Reshaping a minibinder against a fungal GP-PDE domain

The surface this binder covers includes two stretches of the target's beta strands, flanked by helices with hydrophobic side chains and a few charged loop residues. The target is a GP-PDE domain-containing protein from saccharomyceta, possibly just one domain of it, and the minibinder has 75 residues. Every structure and effect on binding here is a computed estimate, and none has been measured.

Target sequence: MDTYAVELNSFVDTVLTKVYDLGTGRNMIFSSFNPDICLLLSFKQPSIPILFLSDAGTSPVGDIRASSLQEAIRFSSRWNLLGVVSAAEPLVTCPRLIRVVKESGLVCVSYGTLNNNPAMVARQAKEGIDAVIVDSVLAIRKELTAAQQKAGEQGPVIEVPQVVATANGQNGVKTNGHA

Starting binder: MSKEKLKIILEAIRKGKIRGIILDDDEDDISDEDLEEIEKEAKKYGVEIILPIDKKSKNGINIHIARPFKDDDDD

The predicted pose of the binder on its target:
Amino acid sequence: MDTYAVELNSFVDTVLTKVYDLGTGRNMIFSSFNPDICLLLSFKQPSIPILFLSDAGTSPVGDIRASSLQEAIRFSSRWNLLGVVSAAEPLVTCPRLIRVVKESGLVCVSYGTLNNNPAMVARQAKEGIDAVIVDSVLAIRKELTAAQQKAGEQGPVIEVPQVVATANGQNGVKTNGHA
Amino acid sequence: MSKEKLKIILEAIRKGKIRGIILDDDEDDISDEDLEEIEKEAKKYGVEIILPIDKKSKNGINIHIARPFKDDDDD
Repeated sequence: MDTYAVELNSFVDTVLTKVYDLGTGRNMIFSSFNPDICLLLSFKQPSIPILFLSDAGTSPVGDIRASSLQEAIRFSSRWNLLGVVSAAEPLVTCPRLIRVVKESGLVCVSYGTLNNNPAMVARQAKEGIDAVIVDSVLAIRKELTAAQQKAGEQGPVIEVPQVVATANGQNGVKTNGHA
Repeated sequence: MSKEKLKIILEAIRKGKIRGIILDDDEDDISDEDLEEIEKEAKKYGVEIILPIDKKSKNGINIHIARPFKDDDDD
């Protein structure tokens, strides 16, 4: 059995258990930079929609699904995800890309510090973007996910100073605020 | 939250002409007072606010929650 797949599956199960403990009736949305996590969430539950986070090719990544906006659209459409959360910079540079995402049947969202500027938000909104993420720490989470994917053909969990996410319940089993 | 972050959020609501804003603030809790102000402005401008749930999330799962609406829950 592939250790990466087992650990990732167990991690997703742990998160879903926590979500169920938060109770039903809340309007929840998942998002993740990790395409395998998006797939696992999609397979394991039908109720909570999933957004695929992508930097849309602004930095190199090893997973082709995360390598461009076109690949993110293809992946998200293939697996019937709710939509894509793209780095804002490509969408501000070429706002027509927002229309391309939406015409593919996907919700279009952006993240990044450009969204702290209301003019940049308005530029995206003019082209029909559905939502923006403001005051984003997602760039940090993206780096954690990418490092996990590089190491994670062997170990999907990376212990950074702040958090623990390994499914083996270990470390910092949510017992303190960092790994 | 910091006053600077609150100002940024309120300006995006007021000037962004956007349908939805997702708050993703792992570092700070949103106080009840700040959230009430954000919700008031969001309703005024027709903006849906989506909140983070778990600041300590790792391995790339983010969990967001839309604010509950009071429409037909009981009143």

At the start, the binder's first strand pairs with target Val132 and Val134, and its third strand with target Asn27, Ile29 and Ser31. Each step changes the parent, meaning the best design so far, and is compared with it. Changed residues always belong to the binder.

We begin with Gly16Leu, Asp54Gly, Lys58Phe and Asn59Ser, all in loops. Gly16 grazes the target helix around Val121, and Asp54 has no lasting contact. Lys58 forms a salt bridge with target Glu159, while Asn59 rests on target Phe11 and hydrogen bonds to target Gln148. Predicted binding outlook: likely negative. The variant cannot be placed on the target with confidence, so the parent stays. Lost polar contacts or crowding at position 16 could each contribute.

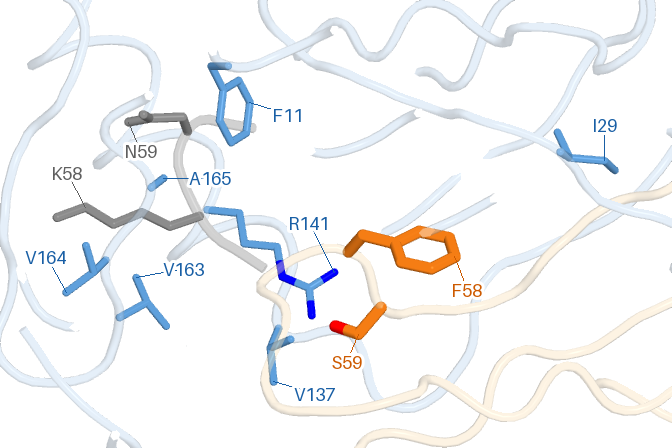
Lys58Phe and Asn59Ser laid onto the parent's pose near target Phe11, Ile29 and Arg141, with old side chains gray, new ones orange and target residues blue. Each close-up shows one of several predicted models, with close polar atoms joined by dashes; the description keeps to bonds found in a majority of the models.

The next step combines Arg19Gly, Leu23Val, Asn59Gly and Ile61Lys. Arg19 forms a salt bridge with target Asp130, Leu23 brushes target Val134, and Asn59 meets target Phe11 and Gln148. Ile61 nestles among target Phe11, Val15, Phe30 and Ile37. When it comes to this set, predicted binding gets worse, and the parent is kept. No reliable pose emerges. Putting a charge into a hydrophobic pocket makes Ile61Lys a natural suspect, though the salt bridge is removed too.

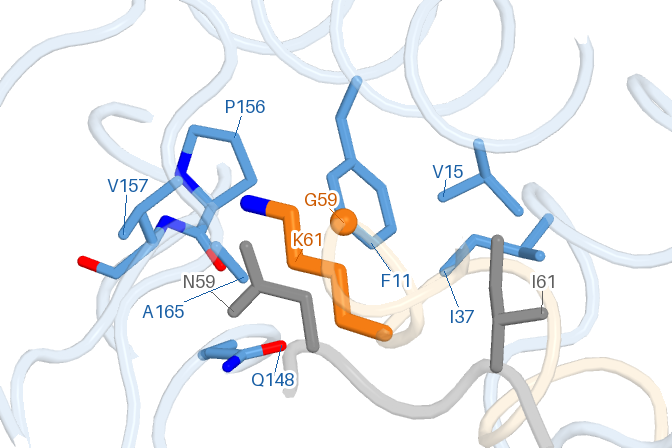
Ile61Lys and Asn59Gly laid onto the parent's pose, with target Phe11, Val15, Ile37 and Gln148.

Gly16Ala is tried alone, where the glycine lies lightly against target Pro118, Val121, Ala122 and Ala125. If the binder takes it on, its engagement is predicted to be impaired, so it is set aside. The binder's placement becomes uncertain, and no contact explains why. Glycine allows backbone angles that other residues resist, which may matter in this parent's loop.

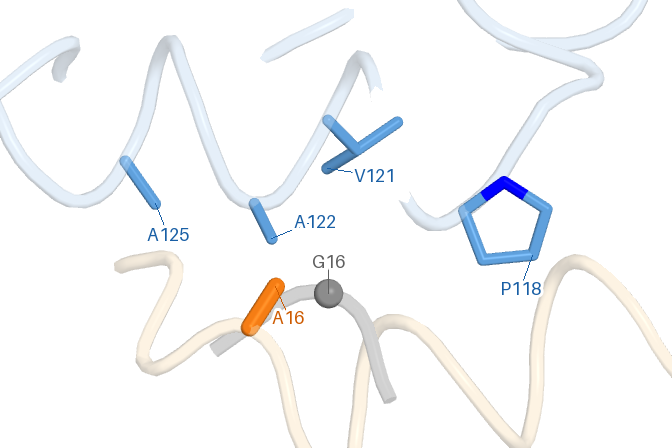
Gly16Ala with target Pro118, Val121, Ala122 and Ala125.

Gly16Val puts a branched side chain at the same lightly touching position. Carrying it, the binder is expected to attach less firmly, and the parent remains. Again there is no trustworthy pose. In the starting design, both a small and a branched replacement fare poorly, so simply adding hydrophobic surface here seems insufficient.

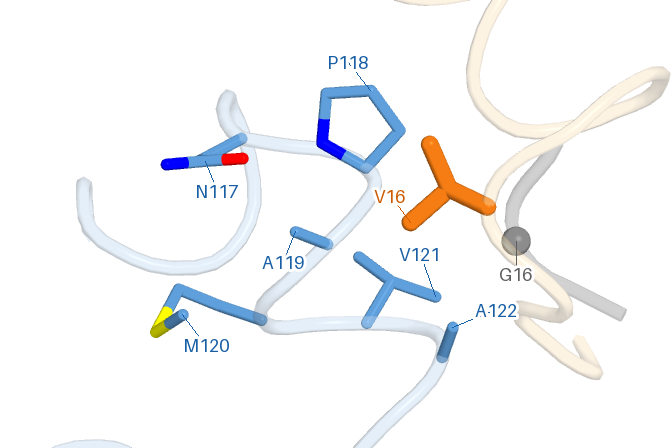
Gly16Val laid onto the parent's pose, with target Pro118, Val121 and Ala122.

Now Gly16Ala comes with Gly20Ala, His64Tyr and Ala66Ile. Gly16 only skims the target helix, and Gly20 makes backbone hydrogen bonds with target Asp130 and Val132. His64 pairs with and leans on target Ile29 and hydrogen bonds to target Ser31, while Ala66 pairs with target Asn27. Predicted binding outlook: likely positive. This becomes the parent.

In a shifted pose, Ala16 sits against target Val121 and Ala122, and Ala20 against target Ala131, keeping the bond to Val132. Ile66 adds packing on target Ile29, Tyr64 retains only its backbone pairing, and binder Glu11 reaches target Pro118. Closer hydrophobic packing may explain the gain, but no single change can claim it. Since Gly16Ala fares worse alone, its effect apparently depends on the rest of the binder.

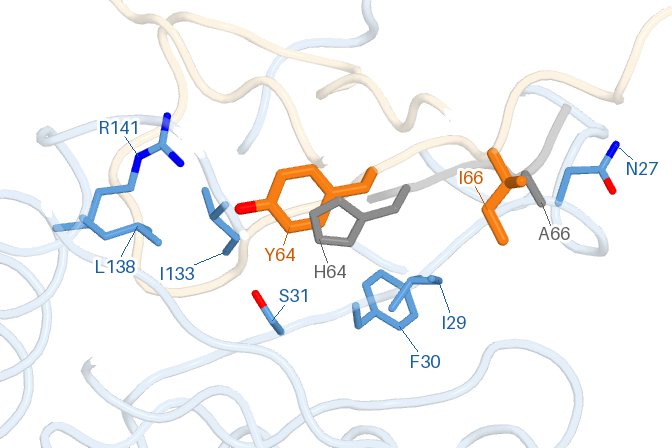
His64Tyr and Ala66Ile with target Asn27, Ile29, Phe30 and Ser31.

Glu11Asp, Asp24Asn and Ile30Leu follow. Glu11 rests on target Pro118, and Ile30 makes no regular contact. Asp24 touches target Ile133 and forms a salt bridge with target Arg141, but also lies near the like charge of target Asp135. With these changes, modelled binding gets worse, and the parent stands. Asp11 still meets Pro118, and Asn24, in a shifted pose, pairs with target Val134 and touches Asp135. Target Arg141 loses both the salt bridge and a hydrogen bond from binder Asn62, which may outweigh the relief from repulsion.

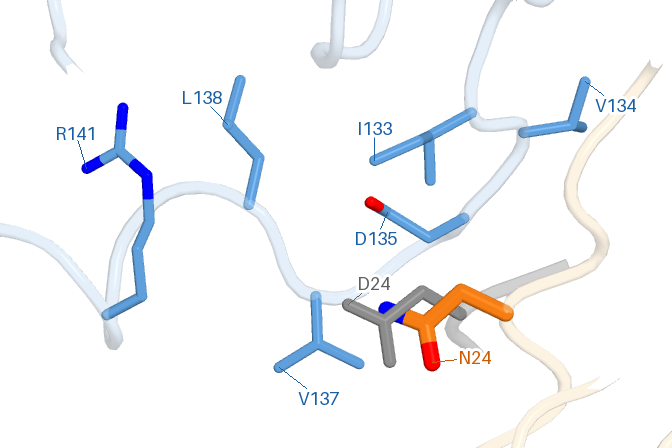
Asp24Asn with target Ile133, Val134, Asp135 and Arg141.

Lys17Trp replaces a loop residue that just grazes target Ala125. If the binder takes it on, its predicted engagement is severely impaired, and the change is dropped. No dependable pose is found. So slight a contact cannot explain the loss, though a large aromatic ring might disturb the loop between binder Ala16 and Ile18.

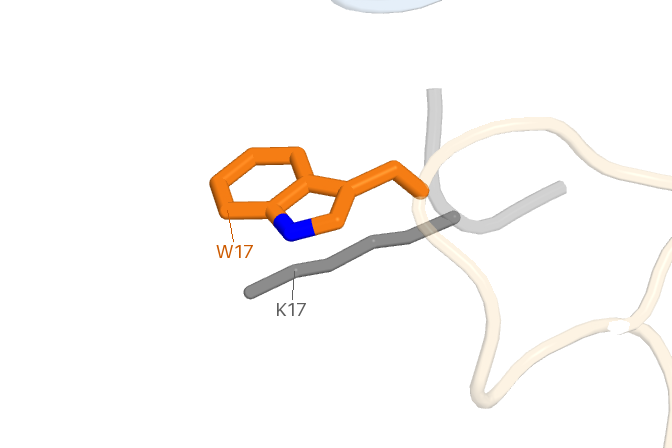
Lys17Trp, with no target residue close enough to be drawn.

The next set is Ala16Gly, Ala20Val, Ile22Val and Arg67Val. Ala16 lies on target Val121 and Ala122, and Ala20 on target Ala131. Ile22 contacts target Ala131 and Ile133 while pairing with Val132 and Val134, and Arg67 stays clear of the target. Carrying these, the binder is predicted to attach far less firmly, so the parent holds. The pose shifts, Gly16 loses the helix, and Val20 touches Ala131 but no longer bonds to Val132. Val22 keeps its pairing, and Val67 makes no lasting contact. A branched residue at position 20 may push the strands apart, although the lost Ala16 packing could matter as well.

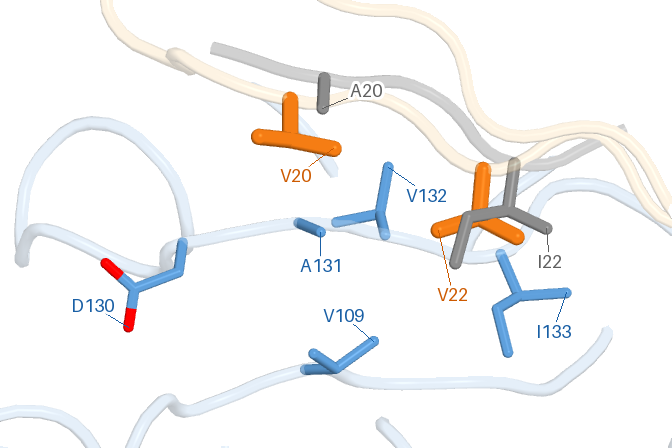
Ile22Val and Ala20Val with target Ala131, Val132 and Ile133.

Glu11Asp by itself shortens the side chain resting on target Pro118. Predicted binding outlook: likely neutral. The parent keeps Glu11. Asp11 makes the same contact, and binder Asn62 loses a hydrogen bond to the backbone of target Ser31 at no evident cost. This points to Asp24Asn or Ile30Leu, or the combination, as the source of the earlier loss involving Glu11Asp.

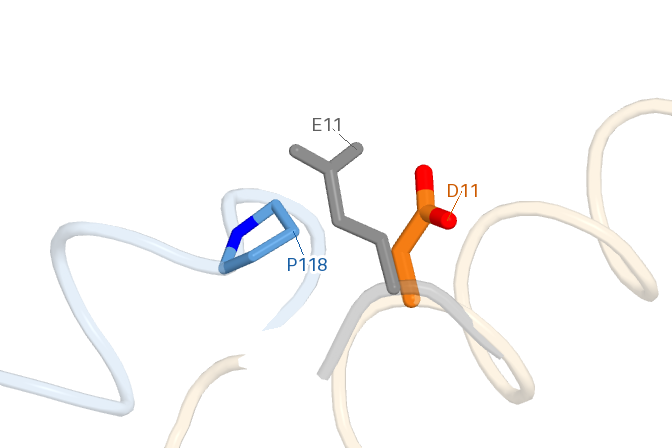
Glu11Asp with target Pro118.

Ala16Gly is next joined by Ala20Ile, Pro52Ala and Ile66Phe. The two alanines pack on target Val121, Ala122 and Ala131, Pro52 has no persistent contact, and Ile66 pairs with target Asn27 and leans on target Ile29. For this group, computed binding gets much worse, and none of it is kept. The complex has no convincing arrangement. Both sets that combine Gly16 with a branched residue at position 20 fare very poorly, but they do not separate the two effects.

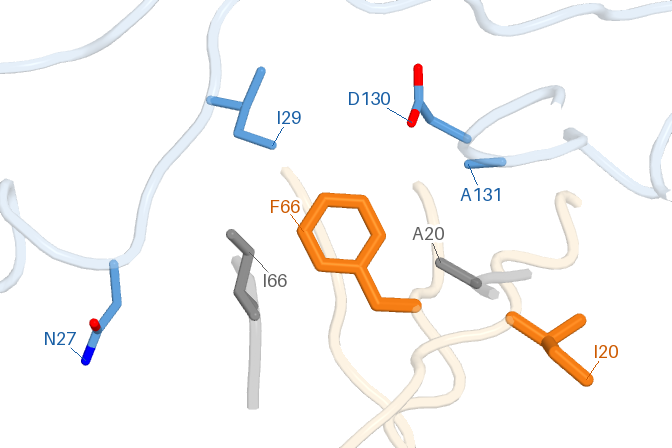
Ile66Phe and Ala20Ile laid onto the parent's pose, with target Asn27, Ile29, Asp130 and Ala131.

Arg19Lys alters the residue that forms a salt bridge with target Asp130. If the binder takes it on, its engagement is predicted to be enhanced, and this variant becomes the parent. Lys19 keeps the salt bridge and also packs against Asp130, despite the like charge of target Lys102 nearby. The slimmer lysine may fit this spot better while supplying the same charge.

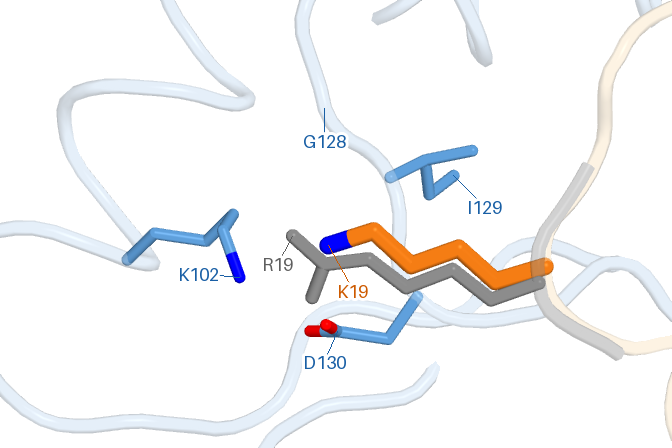
Arg19Lys with target Lys102, Gly128, Ile129 and Asp130.

Glu39Asp lies in the binder's second helix, where the glutamate has no regular contact with the target. Carrying it, the binder is expected to attach more firmly, and the change passes into the parent. Asp39 also stays away from the target, and binder Ile22 loses its packing on target Ala131. The contacts do not explain this gain.

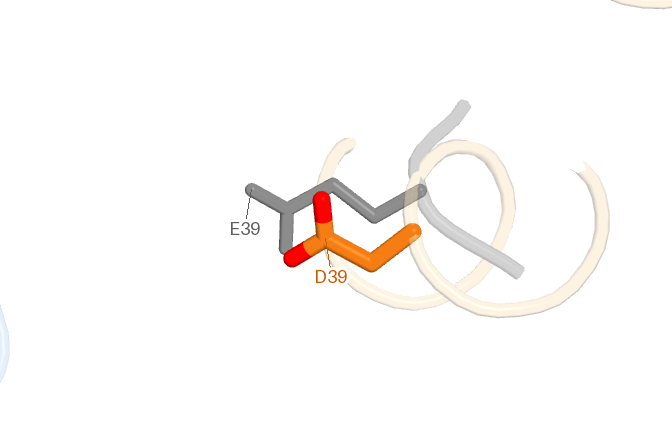
Glu39Asp, with no target residue near enough to be drawn.

Lys5Asp, Ala12Ile and Leu23Ile come together. In the first helix, Lys5 forms a salt bridge with target Asp135 and Ala12 brushes target Pro118, while Leu23 has no stable contact. Predicted binding outlook: likely positive. All three are carried forward.

The pose shifts, and Ile12 packs among target Pro118, Val121 and Val134. Asp5 rests on target Ser136, and Ile23 grazes Val134. Binder Ile65 and Ile66 give up packing on target Arg26 and Asn27. Filling the hydrophobic patch at position 12 plausibly repays these losses and the missing salt bridge, though that change is not tested alone.

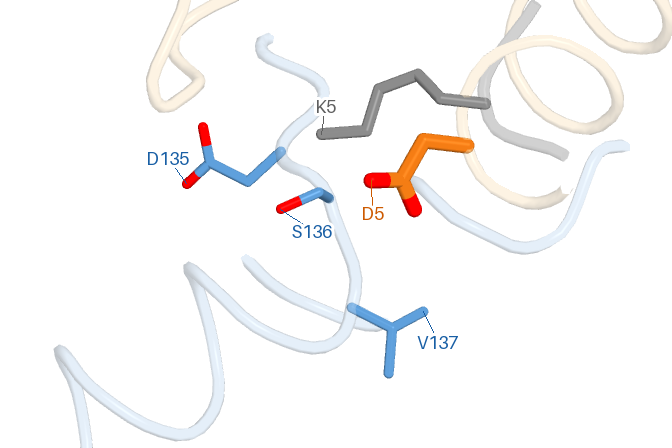
Lys5Asp with target Asp135, Ser136 and Val137.

Ser57Gly trims a loop residue that only brushes target His178. Here, modelled binding stays about where it was, and the parent is unchanged. Gly57 makes no lasting contact, and binder Asn62 stops packing on target Ser31. The serine probably contributes little.

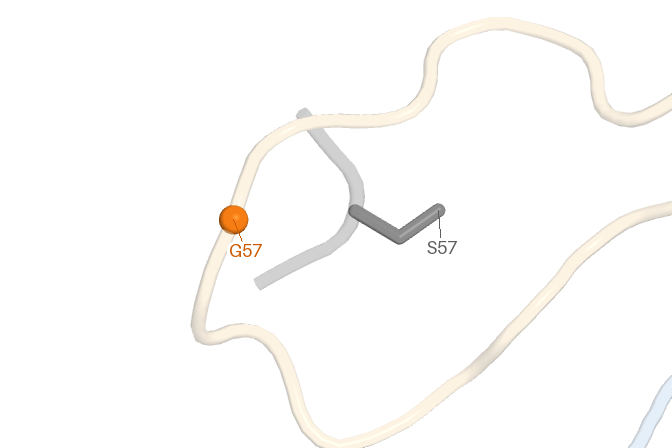
Ser57Gly with the old binder laid onto the new pose and no target residue close enough to be drawn.

Another step combines Ile12Leu, Lys19Glu, Ala20Gly and Lys58His. Ile12 covers target Pro118, Val121 and Val134, and Lys19 bridges to target Asp130. Ala20 touches target Ala131, and Lys58 sits near the like charge of target Lys18. If the binder takes these on, its predicted engagement is greatly impaired, so the parent stays. The variant finds no credible pose. Glu19 would face Asp130 with a matching charge, a plausible cause, though the altered packing at positions 12 and 20 may add to it.

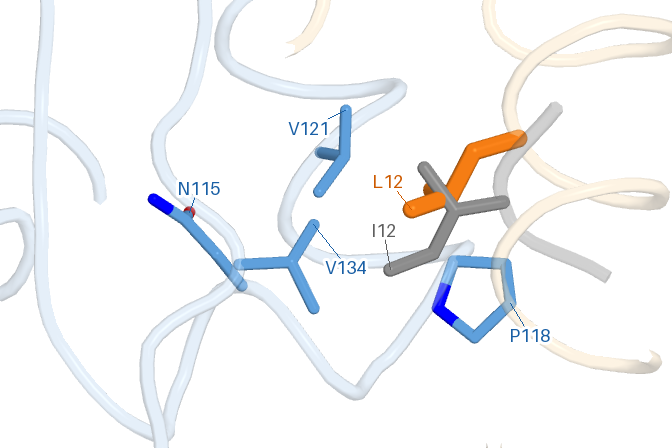
Ile12Leu with target Asn115, Pro118, Val121 and Val134.

Lys55Glu, Gly60Lys and Ile63Val are tried together. Lys55 has no consistent contact, the backbone of Gly60 hydrogen bonds to target Ser32, and Ile63 lies on target Phe30. Carrying them, the binder is predicted to attach far less firmly, and they are discarded. It adopts a different pose, with Lys60 bridging to target Asp130 near Lys102, and neither Glu55 nor Val63 holding a contact. A long side chain may not fit beside Ser32, and a new salt bridge seems a poor trade for the original arrangement.

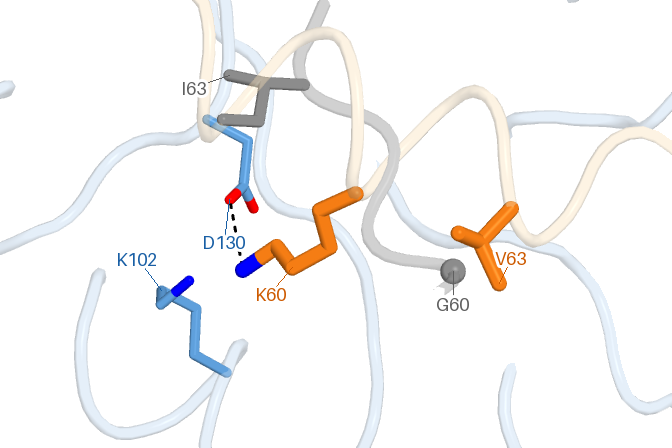
Gly60Lys and Ile63Val with the old binder laid onto the new pose, showing target Lys102 and Asp130.

The best design overall carries Lys5Asp, Ala12Ile, Gly16Ala, Arg19Lys, Gly20Ala, Leu23Ile, Glu39Asp, His64Tyr and Ala66Ile. It is predicted to bind far better than the starting design, with a confidently modelled interface.

Final binder: MSKEDLKIILEIIRKAKIKAIIIDDDEDDISDEDLEEIDKEAKKYGVEIILPIDKKSKNGINIYIIRPFKDDDDD

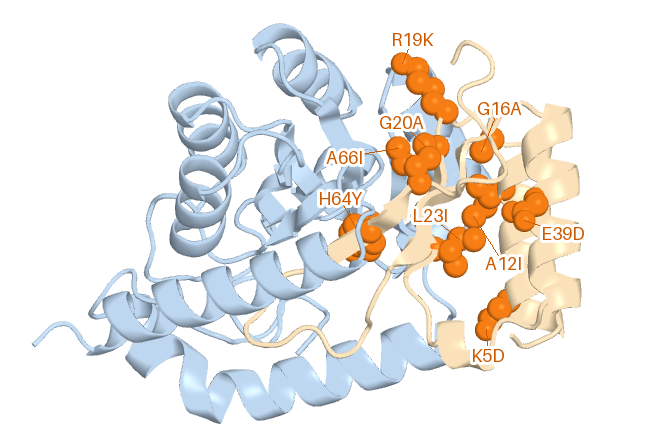
The whole final complex, with the target pale blue, the binder pale orange and side chains that differ from the start as orange spheres.

The predictions favor a binder that pairs its backbone with both stretches of target strand. Binder Ala20, Ile22 and Asp24 follow target Val132 and Val134, while binder Asn62, Tyr64 and Ile66 follow target Ser31, Ile29 and Asn27. Hydrophobic side chains surround this frame: binder Ile12 and Ile18 cover the patch around target Val121, binder Ile61 fills the pocket lined by target Phe11, Val15, Phe30, Ile37 and Leu41, and binder Ile63 rests on Phe30. The favored design also has small residues where the chains come close, with alanine at binder positions 16 and 20 and glycine at 60, and a positive charge at 19, preferably lysine, facing target Asp130.

The predictions argue against tryptophan at binder position 17 and, in the starting design, against replacing Gly16 on its own. With less certainty, since these changes come only in groups, they also disfavor branched residues at 20, loss or reversal of the charge at 19, asparagine at 24, and lysine at 60 or 61.